# A helical minibinder on the strands of a DUF4183 protein

The surface covered by our binder was made mostly of β-strands, with aromatic and small side chains in the middle and charged ones around the rim. It belonged to a DUF4183 domain-containing protein from Clostridium, and the sequence used may represent just one domain.

The target sequence: MSKICNMAMLGDQCDSANIDTNRCCRLFIRKFSFFEGEGAGNCGEDILPRAGNDIGFSIVFGNYGEVPYNPGNNPTVRDRLVVPSGLSLRVEDLSRESGYELYSQELGRALVVGDVLTSGTYNFTVTKGGKNNFIIGPNSVVGISMLFRIL

The starting binder, a minibinder of 64 residues: SNKDVLKELVLEVAKIIAKTEDEEIKAEAFKMYRRLWRTIKQNNEEESKKMIKEAKKFIKRVRQ

Computed backbone of the complex, before any changes:
Amino acid sequence: MSKICNMAMLGDQCDSANIDTNRCCRLFIRKFSFFEGEGAGNCGEDILPRAGNDIGFSIVFGNYGEVPYNPGNNPTVRDRLVVPSGLSLRVEDLSRESGYELYSQELGRALVVGDVLTSGTYNFTVTKGGKNNFIIGPNSVVGISMLFRIL
Amino acid sequence: SNKDVLKELVLEVAKIIAKTEDEEIKAEAFKMYRRLWRTIKQNNEEESKKMIKEAKKFIKRVRQ
């Protein structure tokens, strides 16, 4: 099975088109957040997060295409979290597809509920079955959500 | 438990946000996403049951 993926460029702008006789992977990733102060201030403004508040993040990634994505020897999905000086985050909850975890290079293991992330930078990789270079199958969508408490 | 169901619904709503090209549906999904998290934190059985029903109805409507 051969695949033709075509990307057109004009300066620094690009767009892609695929020919159906050659199917492609069509990868995506999205990240979004929640915090307790969202919309709670005057005129619906946000209240700034502080110690005792919870914040959450979700990572959603997948493949809309018909061809599996194989990252080879590279991590499939990476994430980076910066905890500012003077703060710590405690993992209050995790929600994730079966077999998926968020592995921290800094901790040398996957995050679990109860972990405390002191100030610094945390470089995560998503793992599936313990491997960070997993294939993203065709027509698949995976979500990982985490809830932190600011300490 | 209701908390586990709510957590699964957070993931399903997050997937809708990531996938949809309809800005009105995206805005509704973000509202659901925020409400789901707030409900998980409240840890109230009656509010959790109501939120579960509402979120499932939303997801079903969007996926039709």

All the structures and binding outcomes here came from computation, and none was measured.

The binder's first helix ran from the target's Asp93 and Ser95, past Val141 and Val60, to Tyr64. Its second helix covered the target's Phe32 and Phe34 and reached the acidic Glu36, Glu38 and Asp54. A script chose the changes, and each mutant was built from and compared with the best design so far, which I'll call the working design.

## The middle of the sheet and its aromatic edge

We began by changing the binder's valine 10 to tyrosine and alanine 14 to lysine. Val10 had only grazed the target's Ser145, while Ala14 rested against its Phe32. Predicted binding was sharply reduced, and the starting design stayed. The mutant could not be placed on the target with confidence. Perhaps one or both larger side chains lacked room between helix and sheet.

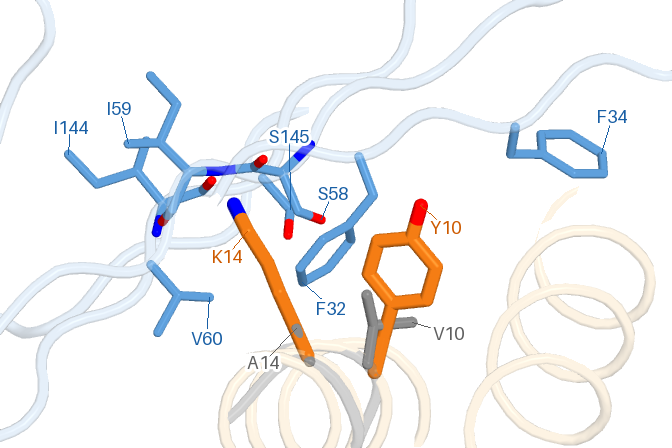
Valine 10 to tyrosine and alanine 14 to lysine, laid onto the earlier pose near the target's Phe32, Ser58, Val60 and Ser145, with old side chains gray, new ones orange and target residues blue. Each close-up shows one of several predicted models, with close polar atoms joined by dashes; the text goes by what most predictions agree on, which may be fewer bonds.

The next mutant changed valine 10 to isoleucine and phenylalanine 30 to arginine, replacing a ring that had leaned on the target's Phe32. It came out ahead in the prediction and became the working design. Ile10 made only faint contact, but the binder's Arg30 formed a salt bridge with the target's Glu38 and a hydrogen bond to the backbone of its Ser33. Those polar contacts offered a plausible explanation, although neither change was tested alone.

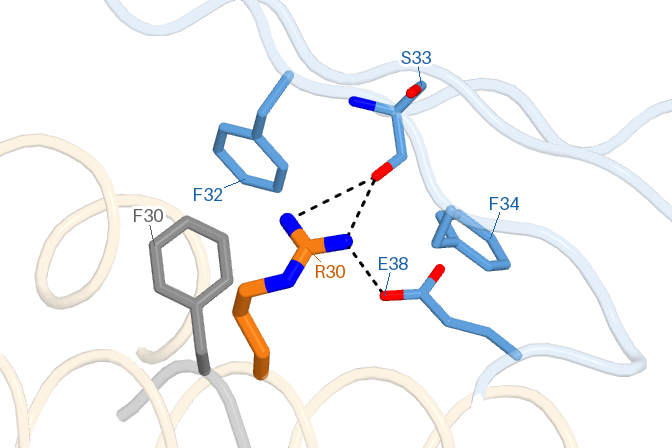
Phenylalanine 30 to arginine, beside the target's Phe32, Ser33, Phe34 and Glu38.

Then came glutamate 28 to glycine, at a second-helix position with no steady target contact. Predicted affinity was lower, so the glutamate stayed. Glycine made no steady contact either, yet the binder's Tyr33 lost a hydrogen bond to the target's Ser145. Glycine tends to loosen helices, so the effect may have been indirect.

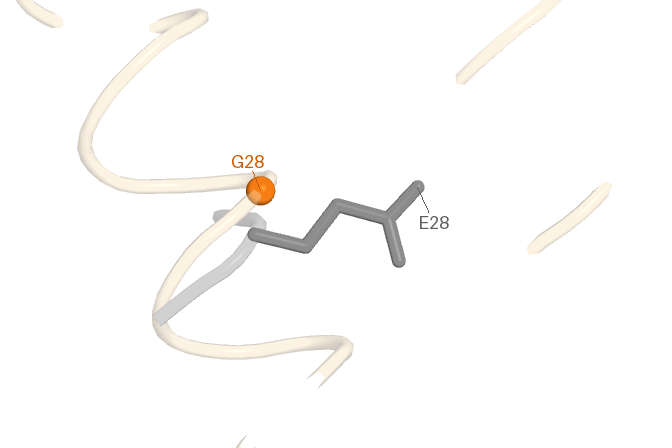
Glutamate 28 to glycine, with no target residue near enough to be drawn.

## The two ends of the first helix

Lysine 7 to glutamate was paired with arginine 38 to proline. The binder's Lys7 had formed a salt bridge with the target's Asp93 and hydrogen bonds with Leu94 and Ser95, whereas its Arg38 only brushed the target's Glu36. This mutant fell far behind in the prediction and was dropped. No reliable bound arrangement emerged. Either change could have been responsible, since glutamate would face a like charge and proline disrupts a helix.

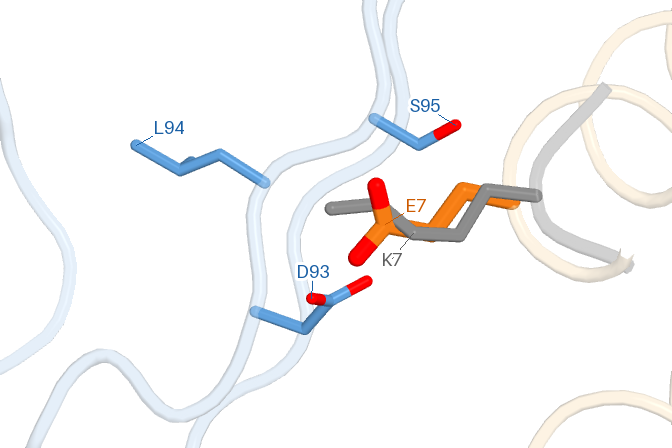
Lysine 7 to glutamate, near the target's Asp93, Leu94 and Ser95.

Farther along the helix, we changed alanine 18 to glycine, removing a methyl group that sat against the target's Arg30 and Val60. Predicted binding was reduced, and we kept alanine. Glycine only skimmed those residues and the nearby Phe28 and Tyr64. It probably left a small gap, and may also have made the helix less stable.

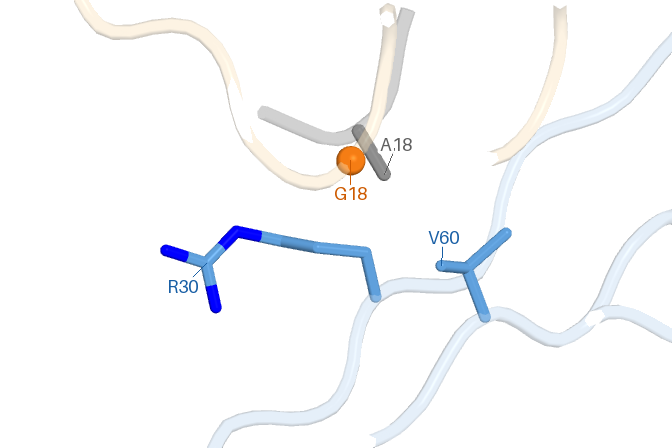
Alanine 18 to glycine, opposite the target's Arg30 and Val60.

Alanine 18 to glycine then returned with isoleucine 40 to valine, at a position just within reach of the target's Asp93. The pair came out behind in the prediction, and neither change was kept. Val40 stayed marginal, Gly18 again made only light contact, and the binder's Leu11 slipped off the target's Ser95. The missing methyl at position 18 may have been enough to explain the result.

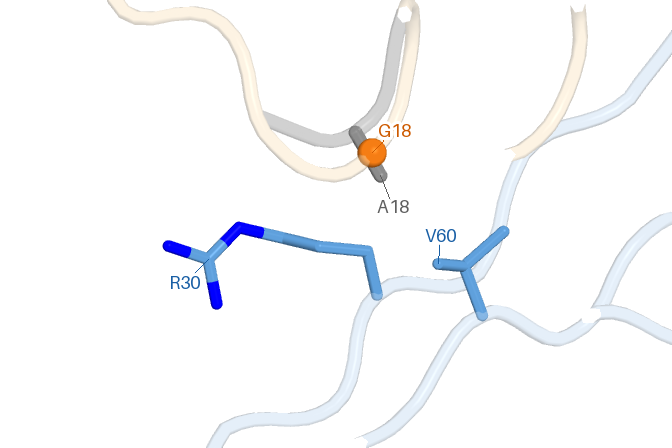
Alanine 18 to glycine in the paired mutant, with the target's Arg30 and Val60.

## The acidic rim

Next we had lysine 15 to phenylalanine and arginine 34 to tyrosine. Lys15 had lain along the target's Val141 and Val142, hydrogen bonding to the Val141 backbone and pairing with Glu97. Arg34 had touched the target's Phe34 and paired with Glu38. Predicted affinity was much lower, and the working design stood. Both rings found partners: Phe15 met the target's Val60 and Val141 through Gly143, and Tyr34 met its Phe34 and Glu36. Both salt bridges were gone, however, and added nonpolar contact apparently could not replace them.

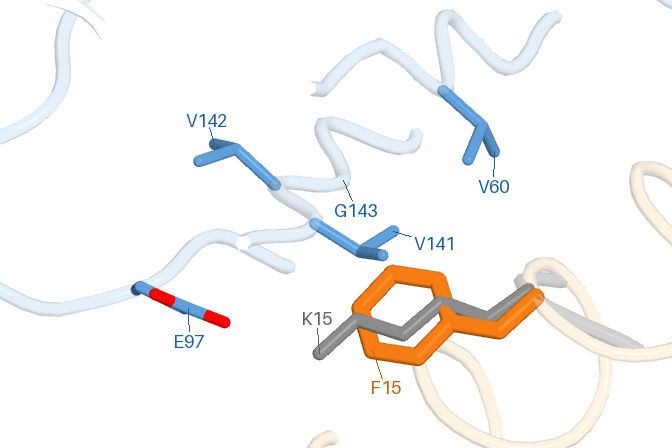
Lysine 15 to phenylalanine, among the target's Val60, Glu97, Val141, Val142 and Gly143.

Another mutant combined lysine 7 to arginine, at the contact with the target's Asp93 through Ser95, and arginine 30 to phenylalanine, at the contact with its Ser33 and Glu38. Predicted binding was reduced, so we moved on without them. Arg7 kept the Asp93 salt bridge but not the hydrogen bond to Leu94. Phe30 returned to the target's Phe32, giving up the polar contacts, which may have been the cost.

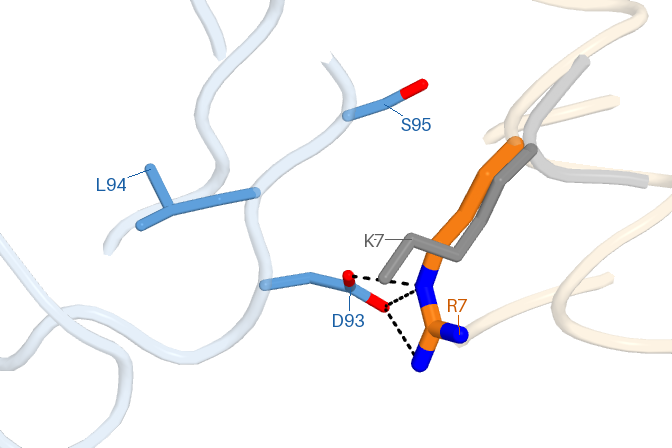
Lysine 7 to arginine, facing the target's Asp93, Leu94 and Ser95.

Lysine 7 to arginine appeared again, now with alanine 14 to serine, where the alanine had touched the target's Phe32. This time predicted binding was improved, and both changes entered the working design. Arg7 still paired with the target's Asp93, Ser14 stayed against Phe32, and the binder's Lys41 gained contact with the target's Leu147. These modest shifts did not clearly explain the gain. They did suggest that arginine was acceptable at position 7, pointing to position 30 for the preceding loss.

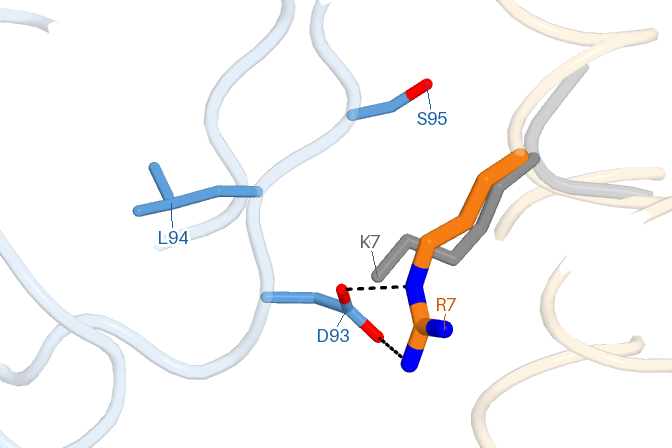
Lysine 7 to arginine in the mutant carrying Ser14, with the target's Asp93, Leu94 and Ser95.

## Around the target's Val60, Phe32 and Tyr64

We then changed alanine 18 to valine. Besides touching the target's Arg30 and Val60, the alanine now accepted a backbone hydrogen bond from that arginine. Valine came out behind in the prediction and was discarded. It reached the target's Phe28 as well, but the hydrogen bond disappeared. With both glycine and valine trailing, this spot seemed to suit alanine's size and its preference for helices.

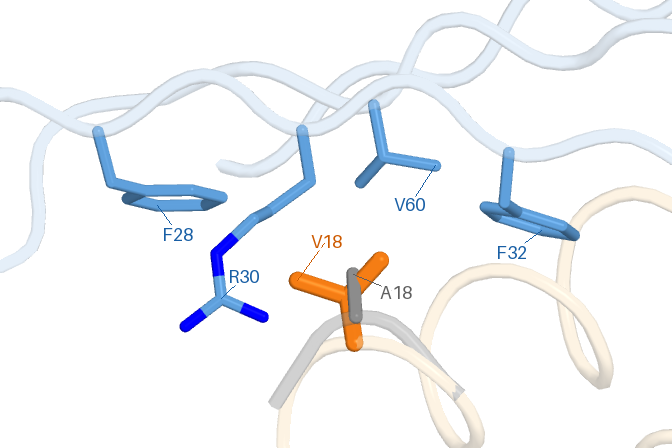
Alanine 18 to valine, surrounded by the target's Phe28, Arg30, Phe32 and Val60.

Glutamate 8 to aspartate came together with isoleucine 17 to phenylalanine. Glu8 had hardly met the target's Ser95, and Ile17 lay against its Phe32. Predicted affinity was lower, and both original residues stayed. The replacements touched the same partners, while hydrogen bonds shifted around the target's Ser58 and Ser145. The contacts gave no clear reason for the loss.

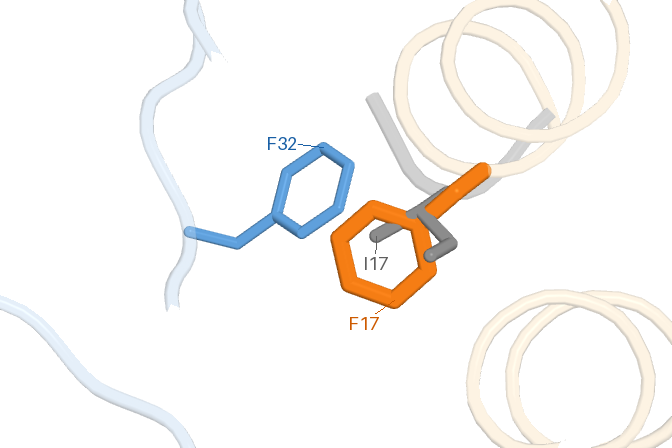
Isoleucine 17 to phenylalanine, next to the target's Phe32.

The following change was lysine 19 to glutamine, where the lysine rested on the target's Tyr64. Predicted affinity was higher, and glutamine joined the working design. Gln19 hydrogen bonded to Tyr64 and also nestled against the target's Phe28 and Val141. A neutral amide probably suited this largely nonpolar corner better than a charge did.

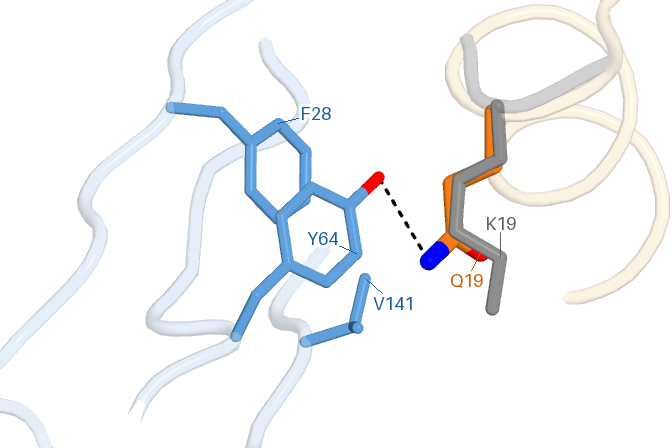
Lysine 19 to glutamine, with the target's Phe28, Tyr64 and Val141.

## Around the target's Ser58 and Ser145

Serine 14 to alanine, against the target's Phe32, was combined with arginine 61 to lysine, a third-helix position without steady target contact. The mutant came out behind in the prediction and was set aside. Ala14 still touched Phe32 and Lys61 stayed clear, while the binder's Trp37 lost contact with the target's Ser95. This fitted a preference for serine at position 14, though the second change left room for doubt.

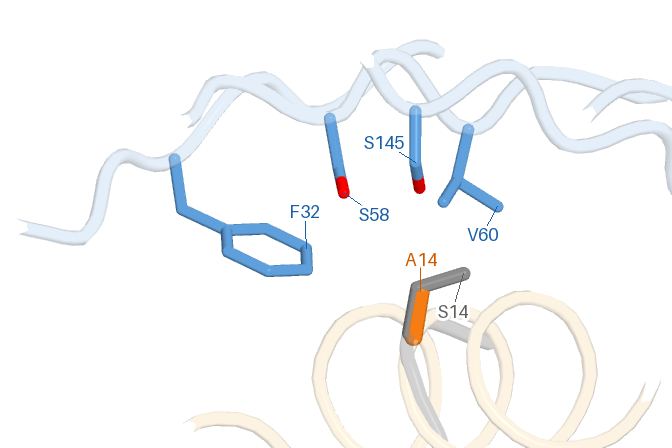
Serine 14 to alanine, near the target's Phe32, Ser58, Val60 and Ser145.

Next was tyrosine 33 to leucine. The binder's tyrosine had lain against the target's Phe32 and Phe34 while hydrogen bonding to Ser58 and Ser145. Predicted binding was greatly improved, and this became the working design. Leucine kept both aromatic contacts, and the target's serines found new partners: Ser58 bonded to the binder's Ser14, and Ser145 to its Trp37. The binder's Leu11 also gained contact with the target's Ile144. The smaller side chain probably let its neighbours settle onto the sheet, so removing a hydrogen-bonding group need not leave its partners unsatisfied.

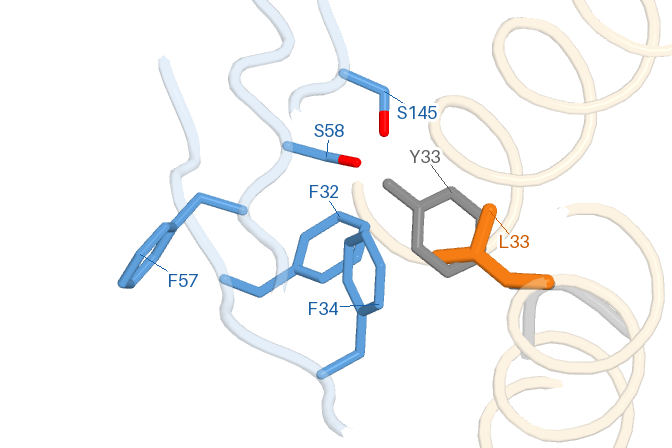
Tyrosine 33 to leucine, over the target's Phe32, Phe34, Ser58 and Ser145.

## Across both helices

We changed arginine 7 to phenylalanine and alanine 18 to leucine, altering the salt bridge to the target's Asp93 and the close fit against its Arg30 and Val60. Predicted affinity was far lower, and neither change survived. The model found no convincing way to dock the mutant. Lost charge pairing, crowding at position 18, or both could have caused this.

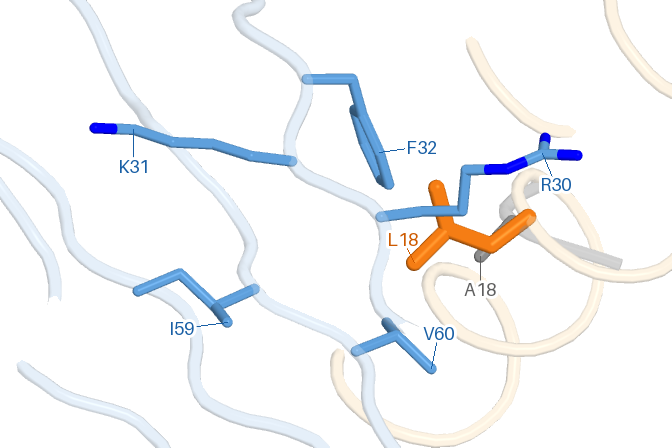
Alanine 18 to leucine, laid onto the earlier pose near the target's Arg30, Phe32 and Val60.

Arginine 30 to lysine accompanied leucine 33 to tyrosine. The binder's arginine had engaged the target's Ser33 and Glu38, and its leucine the target's Phe32 and Phe34. This pair landed far behind in the prediction, so the working design held. Lys30 made no steady contact despite keeping the charge. Tyr33 reclaimed the target's Ser58, and the binder's Ser14 lost that bond. Undoing the leucine probably explained much of the drop, and lysine's shorter reach may have added to it.

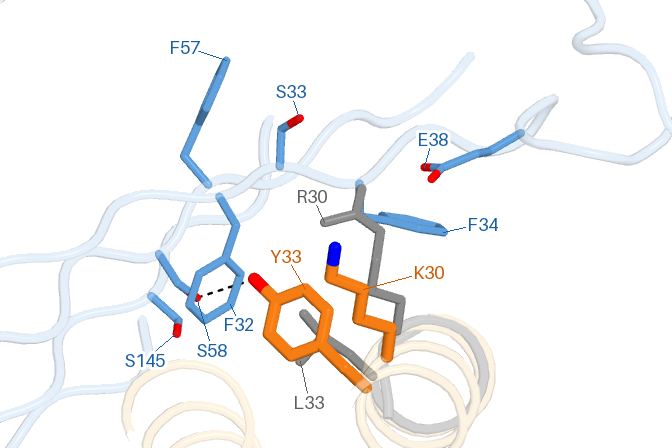
Leucine 33 to tyrosine and arginine 30 to lysine, with the target's Phe32, Ser33, Phe34, Glu38 and Ser58.

Lysine 15 to leucine was paired with lysine 41 to histidine. Lys15 had engaged the target's Glu97, Val141 and Val142, while Lys41 paired with its Glu36 and Asp54 and touched Leu147. Predicted binding was strongly reduced, and both lysines stayed. Leu15 touched the target's Val60 and Val141, and His41 its Glu92, Asp93 and Leu147, but neither formed a salt bridge. Once again, giving up positive charge at the rim seemed costly, though the two changes could not be separated.

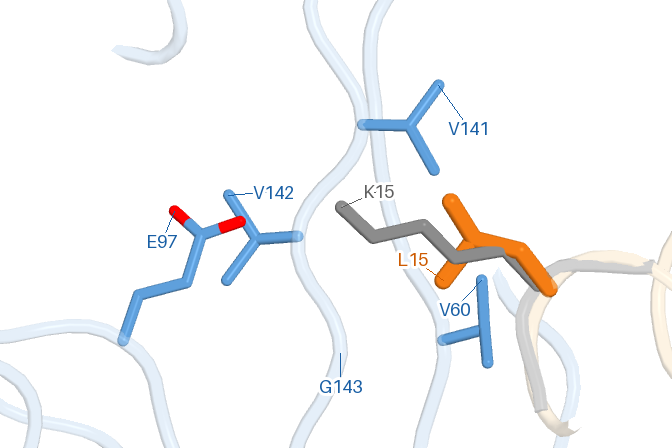
Lysine 15 to leucine, among the target's Val60, Glu97, Val141, Val142 and Gly143.

## The whole interface

The best design overall was the one produced by tyrosine 33 to leucine. It also carried Arg7, Ile10, Ser14, Gln19 and Arg30, and it came out far ahead of the start in the prediction, with a confidently modelled interface.

Its sequence: SNKDVLRELILEVSKIIAQTEDEEIKAEARKMLRRLWRTIKQNNEEESKKMIKEAKKFIKRVRQ

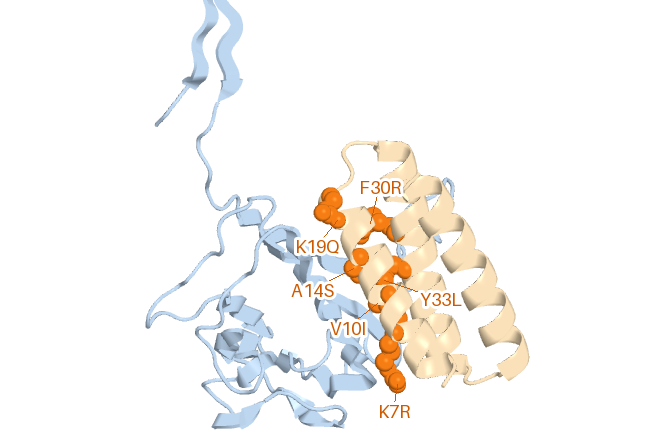
The whole final complex, with the target pale blue, the binder pale orange and side chains that differ from the start as orange spheres.

So what did this target want? In the middle, the predictions favored a close, mostly nonpolar fit. The binder's Leu33 and Ile17 covered the target's Phe32, Leu11 lay by its Gly143 and Ile144, and Trp37 spanned its Phe34, Ser145 and Leu147, although Leu11 and Trp37 were never varied. They favored small residues nearby, alanine at binder position 18 and probably serine at 14, and a neutral amide at 19 for the target's Tyr64.

Around the rim, they favored long, positive side chains: the binder's Arg7 for the target's Asp93, Lys15 for Glu97, Arg30 and Arg34 for Glu38, and Lys41 for Glu36 and Asp54. That evidence came from paired changes, so it supported the pattern more firmly than any single position. The predictions argued against trading those charges for nonpolar bulk, putting large side chains at binder positions 10, 14 or 18, restoring tyrosine at 33, or introducing glycine or proline into the helices.